Designing a minibinder for a Roadblock/LAMTOR2 domain-containing protein

A tyrosine sits on a target loop just after two glutamates, offering a binder both an aromatic ring to lean on and a hydroxyl for hydrogen bonding. The target is a Roadblock/LAMTOR2 domain-containing protein from a Planctomycetota bacterium, and the binder is a helical protein of 65 residues. All structures and binding outcomes here come from computer prediction, not from measurement.

Target sequence: MPAKSPEDIIQALYDAAQNGLRVSVVSGGGGGDASEATLLALLALMMPGVPEHRVGTVGTTPQQITFSGPTKFIIVQNIAKEEYLEVSFDGGSTYMVVISGGQIALPCRITGLYVRSSVGSSGYEILATV

Starting binder: SYNRAKARYLRAIADPSVPESEAYRIFKQHRRAIERRWPNPNSVQVQDALRESIGQFKAYKKARQ

The predicted pose of the binder on its target:
Amino acid sequence: MPAKSPEDIIQALYDAAQNGLRVSVVSGGGGGDASEATLLALLALMMPGVPEHRVGTVGTTPQQITFSGPTKFIIVQNIAKEEYLEVSFDGGSTYMVVISGGQIALPCRITGLYVRSSVGSSGYEILATV
Amino acid sequence: SYNRAKARYLRAIADPSVPESEAYRIFKQHRRAIERRWPNPNSVQVQDALRESIGQFKAYKKARQ
């Protein structure tokens, strides 16, 4: 195995200082190293999400509600007094019904969802963590 | 009373003499009977019943256009 050069060691230390994470040098190393990108992705998944809030009304025509990135958890609430809300988490292919004043809450990773009223007009209030 | 609400709803949407506003009122009553039948509104049973009921009402409205 080639020894690490001083330049490689200095570059690795510099990268860690710049990024705040230690990065293993693949060409000089042994063992099971994780890339900085992998460790950052794992950390991001473990961190609590940043809340995003959407509120509005919708008729029977589907409307897309989008978030700034993949969600961790979503609450969809139907705020209408009588009308039912329908929500799709799979790109508009299937819909779940949210009864008046009801909600659905689940962990899921999506960047957007579709809402529509089952009949007439309904209201939604959505809290997502990203 | 769930069976009665369902039967009343199906009769209303099948009867041309029933005004759409009355059929809609009966539809809403049927939806509430579905909600009372099962305690979890997100269960497969409630979702299947609601989708069926909503689909029937949408087809009824389209047929009356």
């Amino acid at each position: 195995m080639p020894a690490k050069s001083p330049e490689d060691i200095i570059q690795a230390l510099y990268d860690a200082a710049q990024n705040g994470l230690r990065v293993s040098v693949v060409s000089g190393g042994g063992g099971g190293d994780a890339s900085e990108a992998t460790l950052l992705a794992l950390l991001a998944l473990m961190m609590p999400g940043v809340p995003e809030h959407r509120v509005g009304t919708v008729g029977t025509t589907p409307q897309q509600i989008t978030f700034s990135g993949p969600t961790k958890f979503i609450i969809v609430q139907n705020i209408a007094k009588e009308e039912y809300l329908e929500v799709s988490f799979d790109g508009g292919s299937t819909y779940m019904v949210v009864i008046s004043g009801g909600q659905i809450a689940l962990p899921c990773r999506i960047t957007g969802l579709y809402v529509r009223s089952s009949v007439g007009s309904s209201g939604y209030e959505i809290l997502a963590t990203v | 009373s769930y069976n009665r609400a369902k039967a009343r709803y199906l009769r209303a949407i099948a009867d041309p003499s029933v005004p759409e506003s009355e059929a809609y009122r009966i539809f809403k009553q049927h939806r509430r009977a579905i909600e009372r039948r099962w305690p979890n509104p997100n269960s497969v049973q409630v979702q299947d019943a609601l989708r069926e009921s909503i689909g029937q009402f949408k087809a009824y409205k389209k047929a009356r256009q």

That tyrosine is the target's Tyr84. The binder's second helix meets it, along with the target's Glu82, Glu83, Ile99 and Val119. The third helix lies along the target strand bearing Met96 and Val97 and continues toward Ser118. Every edit is made in the binder, and each design is compared with the parent sequence, the best one so far.

Design 1. Up, down or flat: what happens to predicted binding with asparagine in place of Arg31 and arginine in place of Lys58? Result: Up. In the second helix, Asn31 stays against the target's Tyr84 but gives up a salt bridge to Glu83 and a hydrogen bond to the Glu82 backbone. In the third, Arg58 remains near the target's like-charged Arg116, while adding a salt bridge to Glu86 and hydrogen bonds to the backbone of Ser117 and Ser118. Neither edit can be credited alone, and both enter the parent sequence.

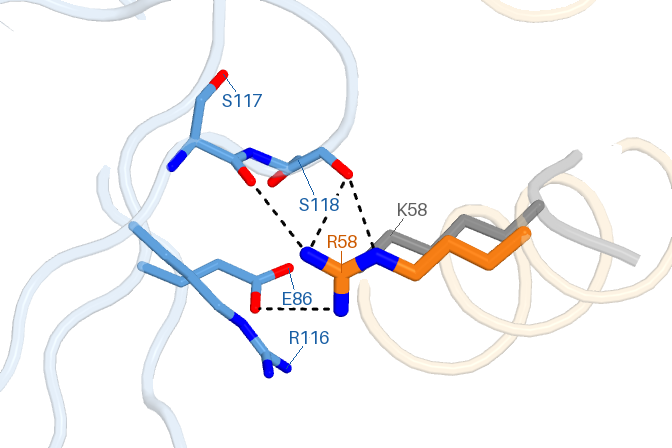
Arginine in place of Lys58 near the target's Glu86, Arg116, Ser117 and Ser118, with the old side chain gray, the new one orange and target residues blue. In every panel, a dashed line is a polar contact in that particular model; some don't hold up in repeat predictions, and the text doesn't count them.

Design 2. Could you tell me whether predicted affinity improves with glycine in place of Lys28 and isoleucine in place of both Pro41 and Arg58? Result: No, it drops steeply. The model cannot place this binder reliably. In the parent sequence, Lys28 pairs with the target's Glu82, Pro41 rests on Ile99 from a loop, and Arg58 makes several polar contacts. Lost charges, a looser helix or a reshaped loop could each contribute.

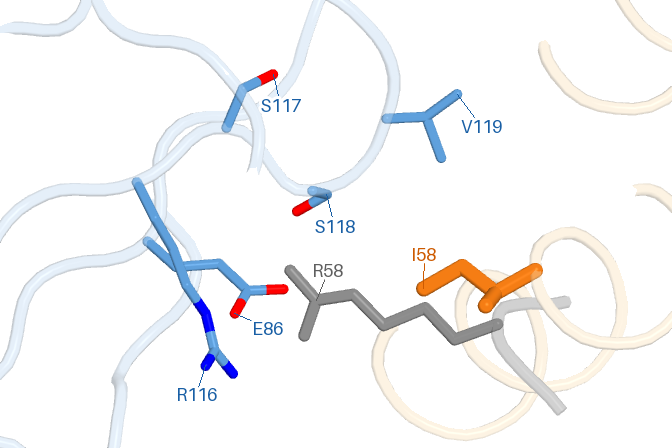
Isoleucine in place of Arg58, with the target's Glu86, Arg116 and Ser117 to Val119.

Design 3. What is the impact on computed binding strength of tyrosine in place of Phe27 and histidine in place of Arg51? Result: It increases. Tyr27 keeps an aromatic ring on the target's Val119. His51 preserves the hydrogen bond to the target's Tyr95 backbone and also leans on Val97, although Arg58 no longer presses against Arg116. A compact polar ring may suit this strand edge, but the edits are not tested separately. Both are carried forward.

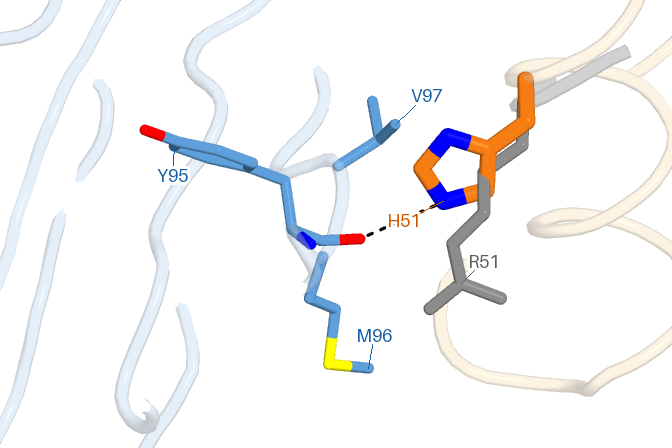
Histidine in place of Arg51, beside the target's Tyr95, Met96 and Val97.

Design 4. Does predicted binding go up, go down or stay flat with proline in place of Glu35 and glycine in place of Phe57? Result: Down, by a wide margin. No dependable bound arrangement emerges. Proline cannot reproduce Glu35's hydrogen bond to the target's Tyr84, and glycine has nothing to replace the ring that covers Val119. Both also tend to destabilize helices, so the binder's fold may suffer too.

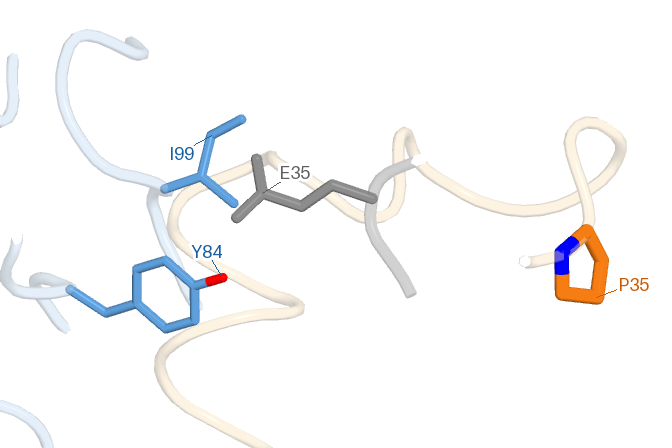
Proline in place of Glu35, overlaid on the parent sequence's pose near the target's Tyr84 and Ile99.

Design 5. Would you expect histidine in place of Tyr9 to improve affinity? Result: No, predicted affinity is about steady. This position lies in the first helix, and neither ring makes lasting contact with the target, which probably explains the indifference. The parent sequence keeps Tyr9.

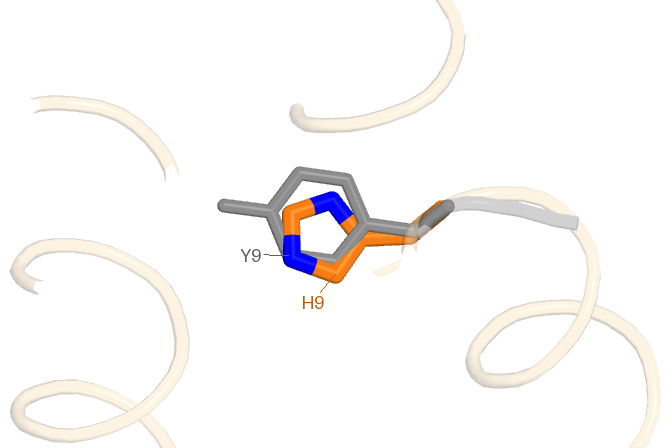
Histidine in place of Tyr9, with no target residue near enough to draw.

Design 6. How does modelled binding strength respond to methionine in place of Asn31 and leucine in place of Glu35? Result: It decreases. Met31 still touches the target's Tyr84 and Leu35 still touches Ile99, but position 35 loses both its hydrogen bond and its packing with Tyr84. The binder's Lys28 also trades its salt bridge with Glu82 for a backbone hydrogen bond. The tyrosine hydroxyl may need a polar partner, though either edit could be responsible.

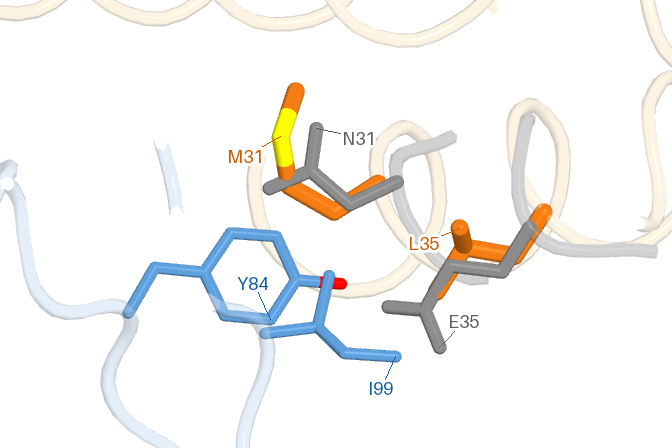
Leucine in place of Glu35 and methionine in place of Asn31, with the target's Tyr84 and Ile99.

Design 7. With lysine in place of Arg58, is predicted binding up, down or flat? Result: Essentially flat. Both side chains bond to the target's Ser118 backbone and sit near Arg116, and the binder's Asn42 picks up a hydrogen bond to the Gln103 backbone. Arg58 stays, but its salt bridge to Glu86 is already absent from the parent sequence's model. Arginine here may therefore not be the source of the gain in design 1.

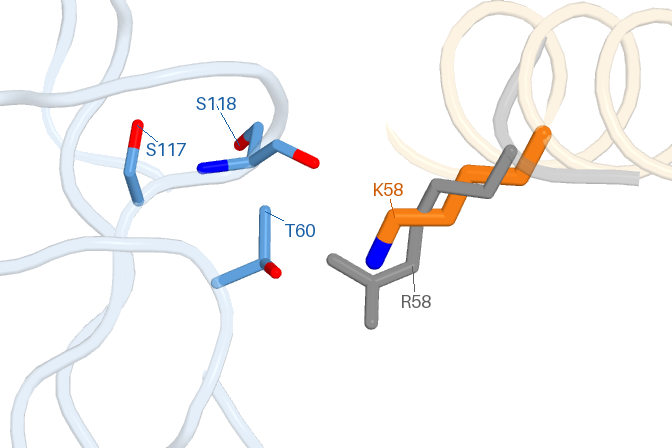
Lysine in place of Arg58, near the target's Thr60, Ser117 and Ser118.

Design 8. Can you say whether alanine in place of Val46 improves computed affinity? Result: Yes, it improves. Neither residue holds a contact with the target, and the only change at the interface is that the binder's Glu35 stops packing against Tyr84, so contacts do not explain the gain. Alanine favors helices more than valine does and may steady the start of the third helix. Ala46 joins the parent sequence.

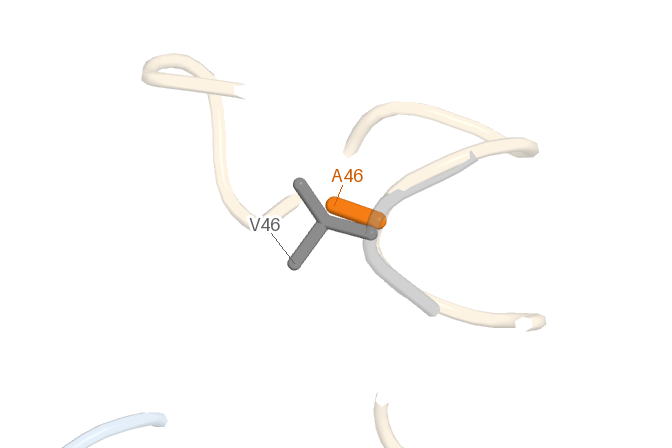
Alanine in place of Val46, with no target residue close enough to show.

Design 9. What do histidine in place of Arg32 and isoleucine in place of Gln47 do to predicted binding strength? Result: It decreases sharply. Position 32 only grazes the target either way. Gln47, however, lies on the target's Met96 and Val97 and bonds to the Val97 backbone, whereas Ile47 keeps no lasting contact. The binder's Pro41, Leu50 and His51 lose contacts too, though Ile54 gains one with Tyr84. Losing the glutamine looks the likelier cause.

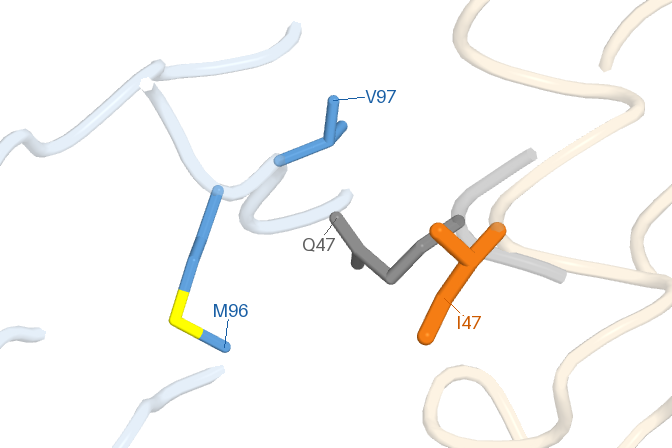
Isoleucine in place of Gln47, with the target's Met96 and Val97.

Design 10. Up, down or flat: where does computed binding go with phenylalanine in place of Glu35, tryptophan in place of Leu50 and threonine in place of Ile54? Result: Far down. The prediction settles on no trustworthy complex. In the parent sequence, Leu50 fits against the target's Tyr84 and Val97, and Ile54 against Val97 and Ser118. Tryptophan may crowd this patch, threonine offers less nonpolar surface, and phenylalanine cannot make Glu35's hydrogen bond. Their shares of the loss are unknown.

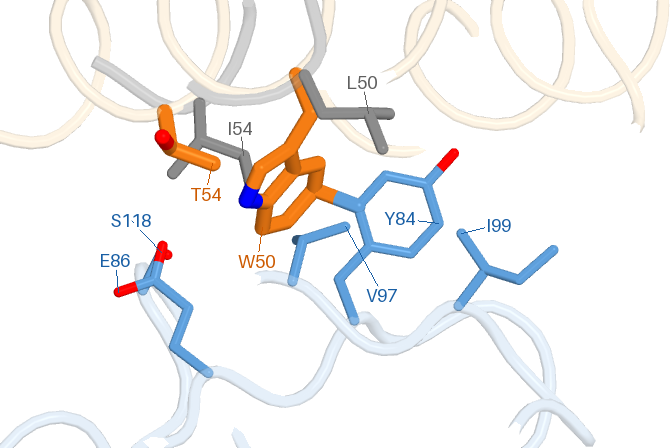
Tryptophan in place of Leu50 and threonine in place of Ile54, among the target's Tyr84, Glu86, Val97, Ile99 and Ser118.

Design 11. Could you tell me whether tyrosine in place of Phe57 raises predicted affinity? Result: No, it holds roughly steady. Either ring rests on the target's Val119 from the third helix, and the added hydroxyl finds no partner on the target. The ring itself seems to do the work, and Phe57 stays.

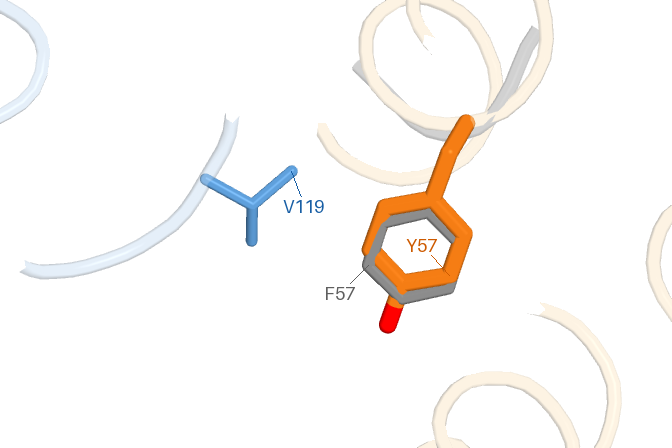
Tyrosine in place of Phe57, next to the target's Val119.

Design 12. What is the predicted impact of isoleucine in place of Arg32, arginine in place of Glu35 and methionine in place of Gln47? Result: Modelled binding strength decreases greatly. The binder's placement becomes uncertain. Arg32 has only a glancing contact to lose, but arginine reverses the charge beside the target's Tyr84, and methionine lacks the amide that bonds to the Val97 backbone. Either of those two changes could plausibly unsettle the interface.

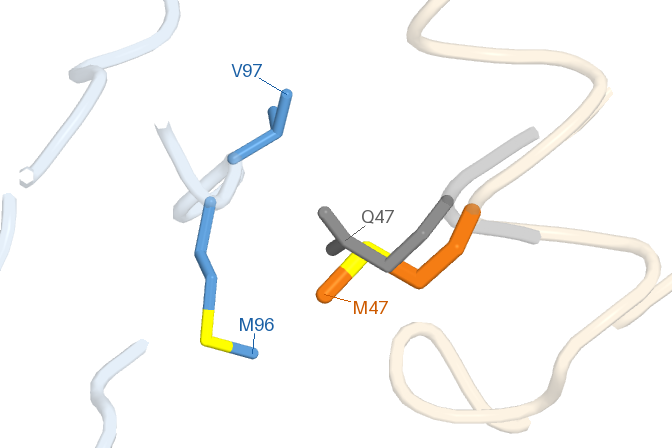
Methionine in place of Gln47, near the target's Met96 and Val97.

Design 13. Is modelled binding up, down or flat with tryptophan in place of Gln47? Result: Down, and heavily. Trp47 touches the target's Met96 but loses both the packing and the hydrogen bond with Val97. The binder's Leu50 leaves Val97 and Glu35 leaves Ile99, and new contacts with Tyr84 and Val119 do not compensate. This lone edit suggests that the strand edge suits a slim side chain with a well-placed polar tip.

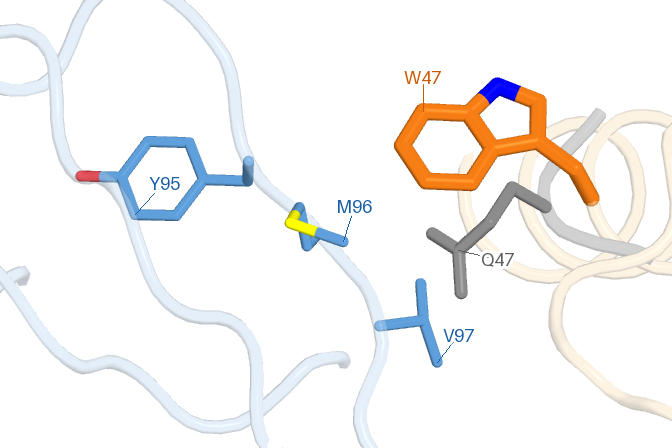
Tryptophan in place of Gln47, with the target's Tyr95, Met96 and Val97.

Design 14. Would you expect better affinity from phenylalanine in place of Glu35, alanine in place of Gln47 and valine in place of Ile54? Result: No, predicted affinity plunges. The model offers no convincing way for the two chains to meet. The edits remove the groups that hydrogen-bond to the target's Tyr84 and Val97 backbone and shorten a side chain covering Val97, so several supports probably weaken together.

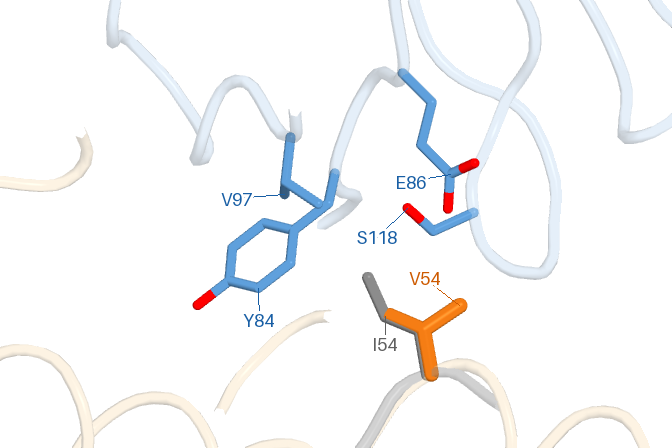
Valine in place of Ile54, superimposed on the parent sequence's pose near the target's Tyr84, Glu86, Val97 and Ser118.

Design 15. How is computed binding strength affected by lysine in place of Arg32 and leucine in place of Ile54? Result: It decreases. Lys32 brushes the target's Tyr84 just as arginine does. Leu54 keeps Ser118 but trades nonpolar Val97 for charged Glu86. The binder's His51 also leaves Val97, and Arg58 loses its bond to the Ser118 backbone. Leucine's different branching is the likelier cause, although the edits come together.

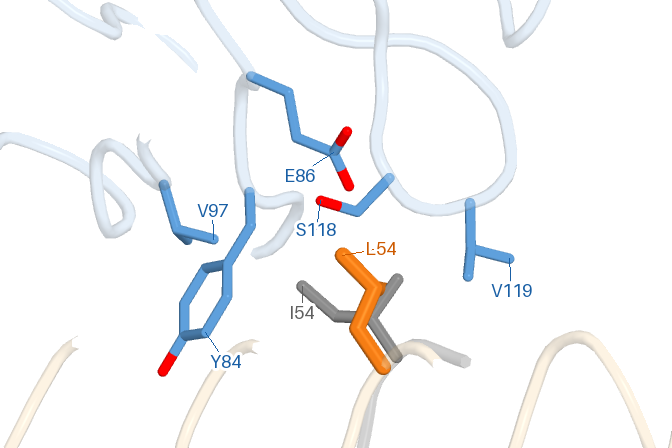
Leucine in place of Ile54, with the target's Tyr84, Glu86, Val97, Ser118 and Val119.

Design 16. Up, down or flat: what does phenylalanine in place of Ile54 do to predicted binding? Result: Steeply down. The ring keeps the target's Val97 and Ser118 and adds Tyr84 and Glu86, while the binder's His51 gains a hydrogen bond to Glu86. These extra contacts do not account for the loss. The ring may fit poorly or shield Glu86 from water, and Ile54 stays.

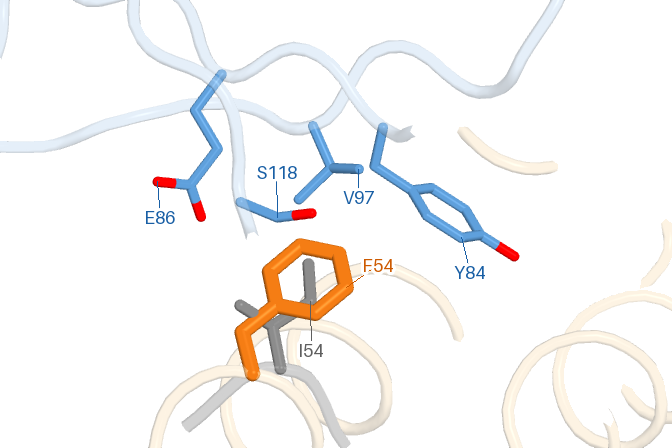
Phenylalanine in place of Ile54, among the target's Tyr84, Glu86, Val97 and Ser118.

Design 17. Can you say whether predicted affinity improves with histidine in place of Tyr9, proline in place of Val44 and leucine in place of Lys61? Result: Yes, it improves. Positions 9 and 44 stay clear of the target, and Leu61 only skims Val119, as lysine does. The binder's Tyr24 adds packing against the target's Glu83, but contacts explain little else. His9 alone makes little difference in design 5, which points toward the other edits. Proline may help start the third helix. All three are kept.

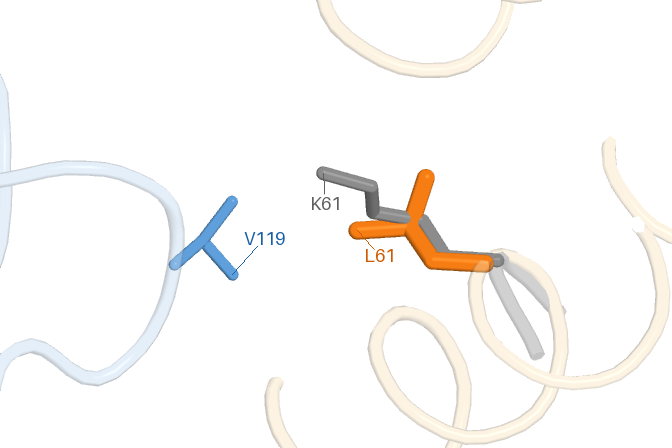
Leucine in place of Lys61, near the target's Val119.

Design 17 is the best overall, with a confidently modelled interface and far better predicted binding than the starting binder. It carries His9, Tyr27, Asn31, Pro44, Ala46, His51, Arg58 and Leu61.

Final binder: SYNRAKARHLRAIADPSVPESEAYRIYKQHNRAIERRWPNPNSPQAQDALHESIGQFRAYLKARQ

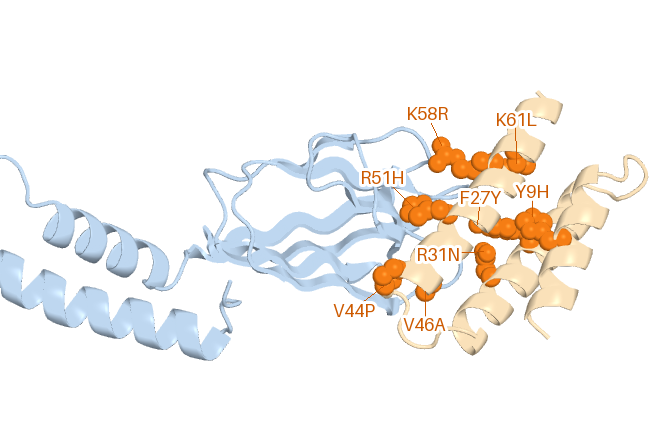
The whole final complex, with the target pale blue, the binder pale orange and side chains that differ from the start as orange spheres.

For this target, the predictions favor a closely fitted core around its Val97 and Tyr84. On the binder, that means glutamine at 47 to bond to the Val97 backbone, isoleucine at 54 and leucine at 50 for nonpolar packing, and histidine at 51 to reach the Tyr95 backbone. Glutamate at 35 supplies a partner for the Tyr84 hydroxyl, with asparagine at 31 alongside. The evidence is firmest for positions 47 and 54, where single edits are predicted to be very costly.

Toward the edges, the predictions favor aromatic rings at binder positions 27 and 57 over the target's Val119, and accept lysine or arginine at 58. The best model also keeps the binder's Tyr24 and Lys28 against the target's Glu83 and Glu82, and Pro41 and Asn42 against Ile99 and Met96. Residues that suit the start of the third helix appear helpful even without touching the target. The predictions argue against bulky rings at 47 or 54 and, less directly, against replacing Glu35 or putting glycine or proline in the middle of the contacting helices.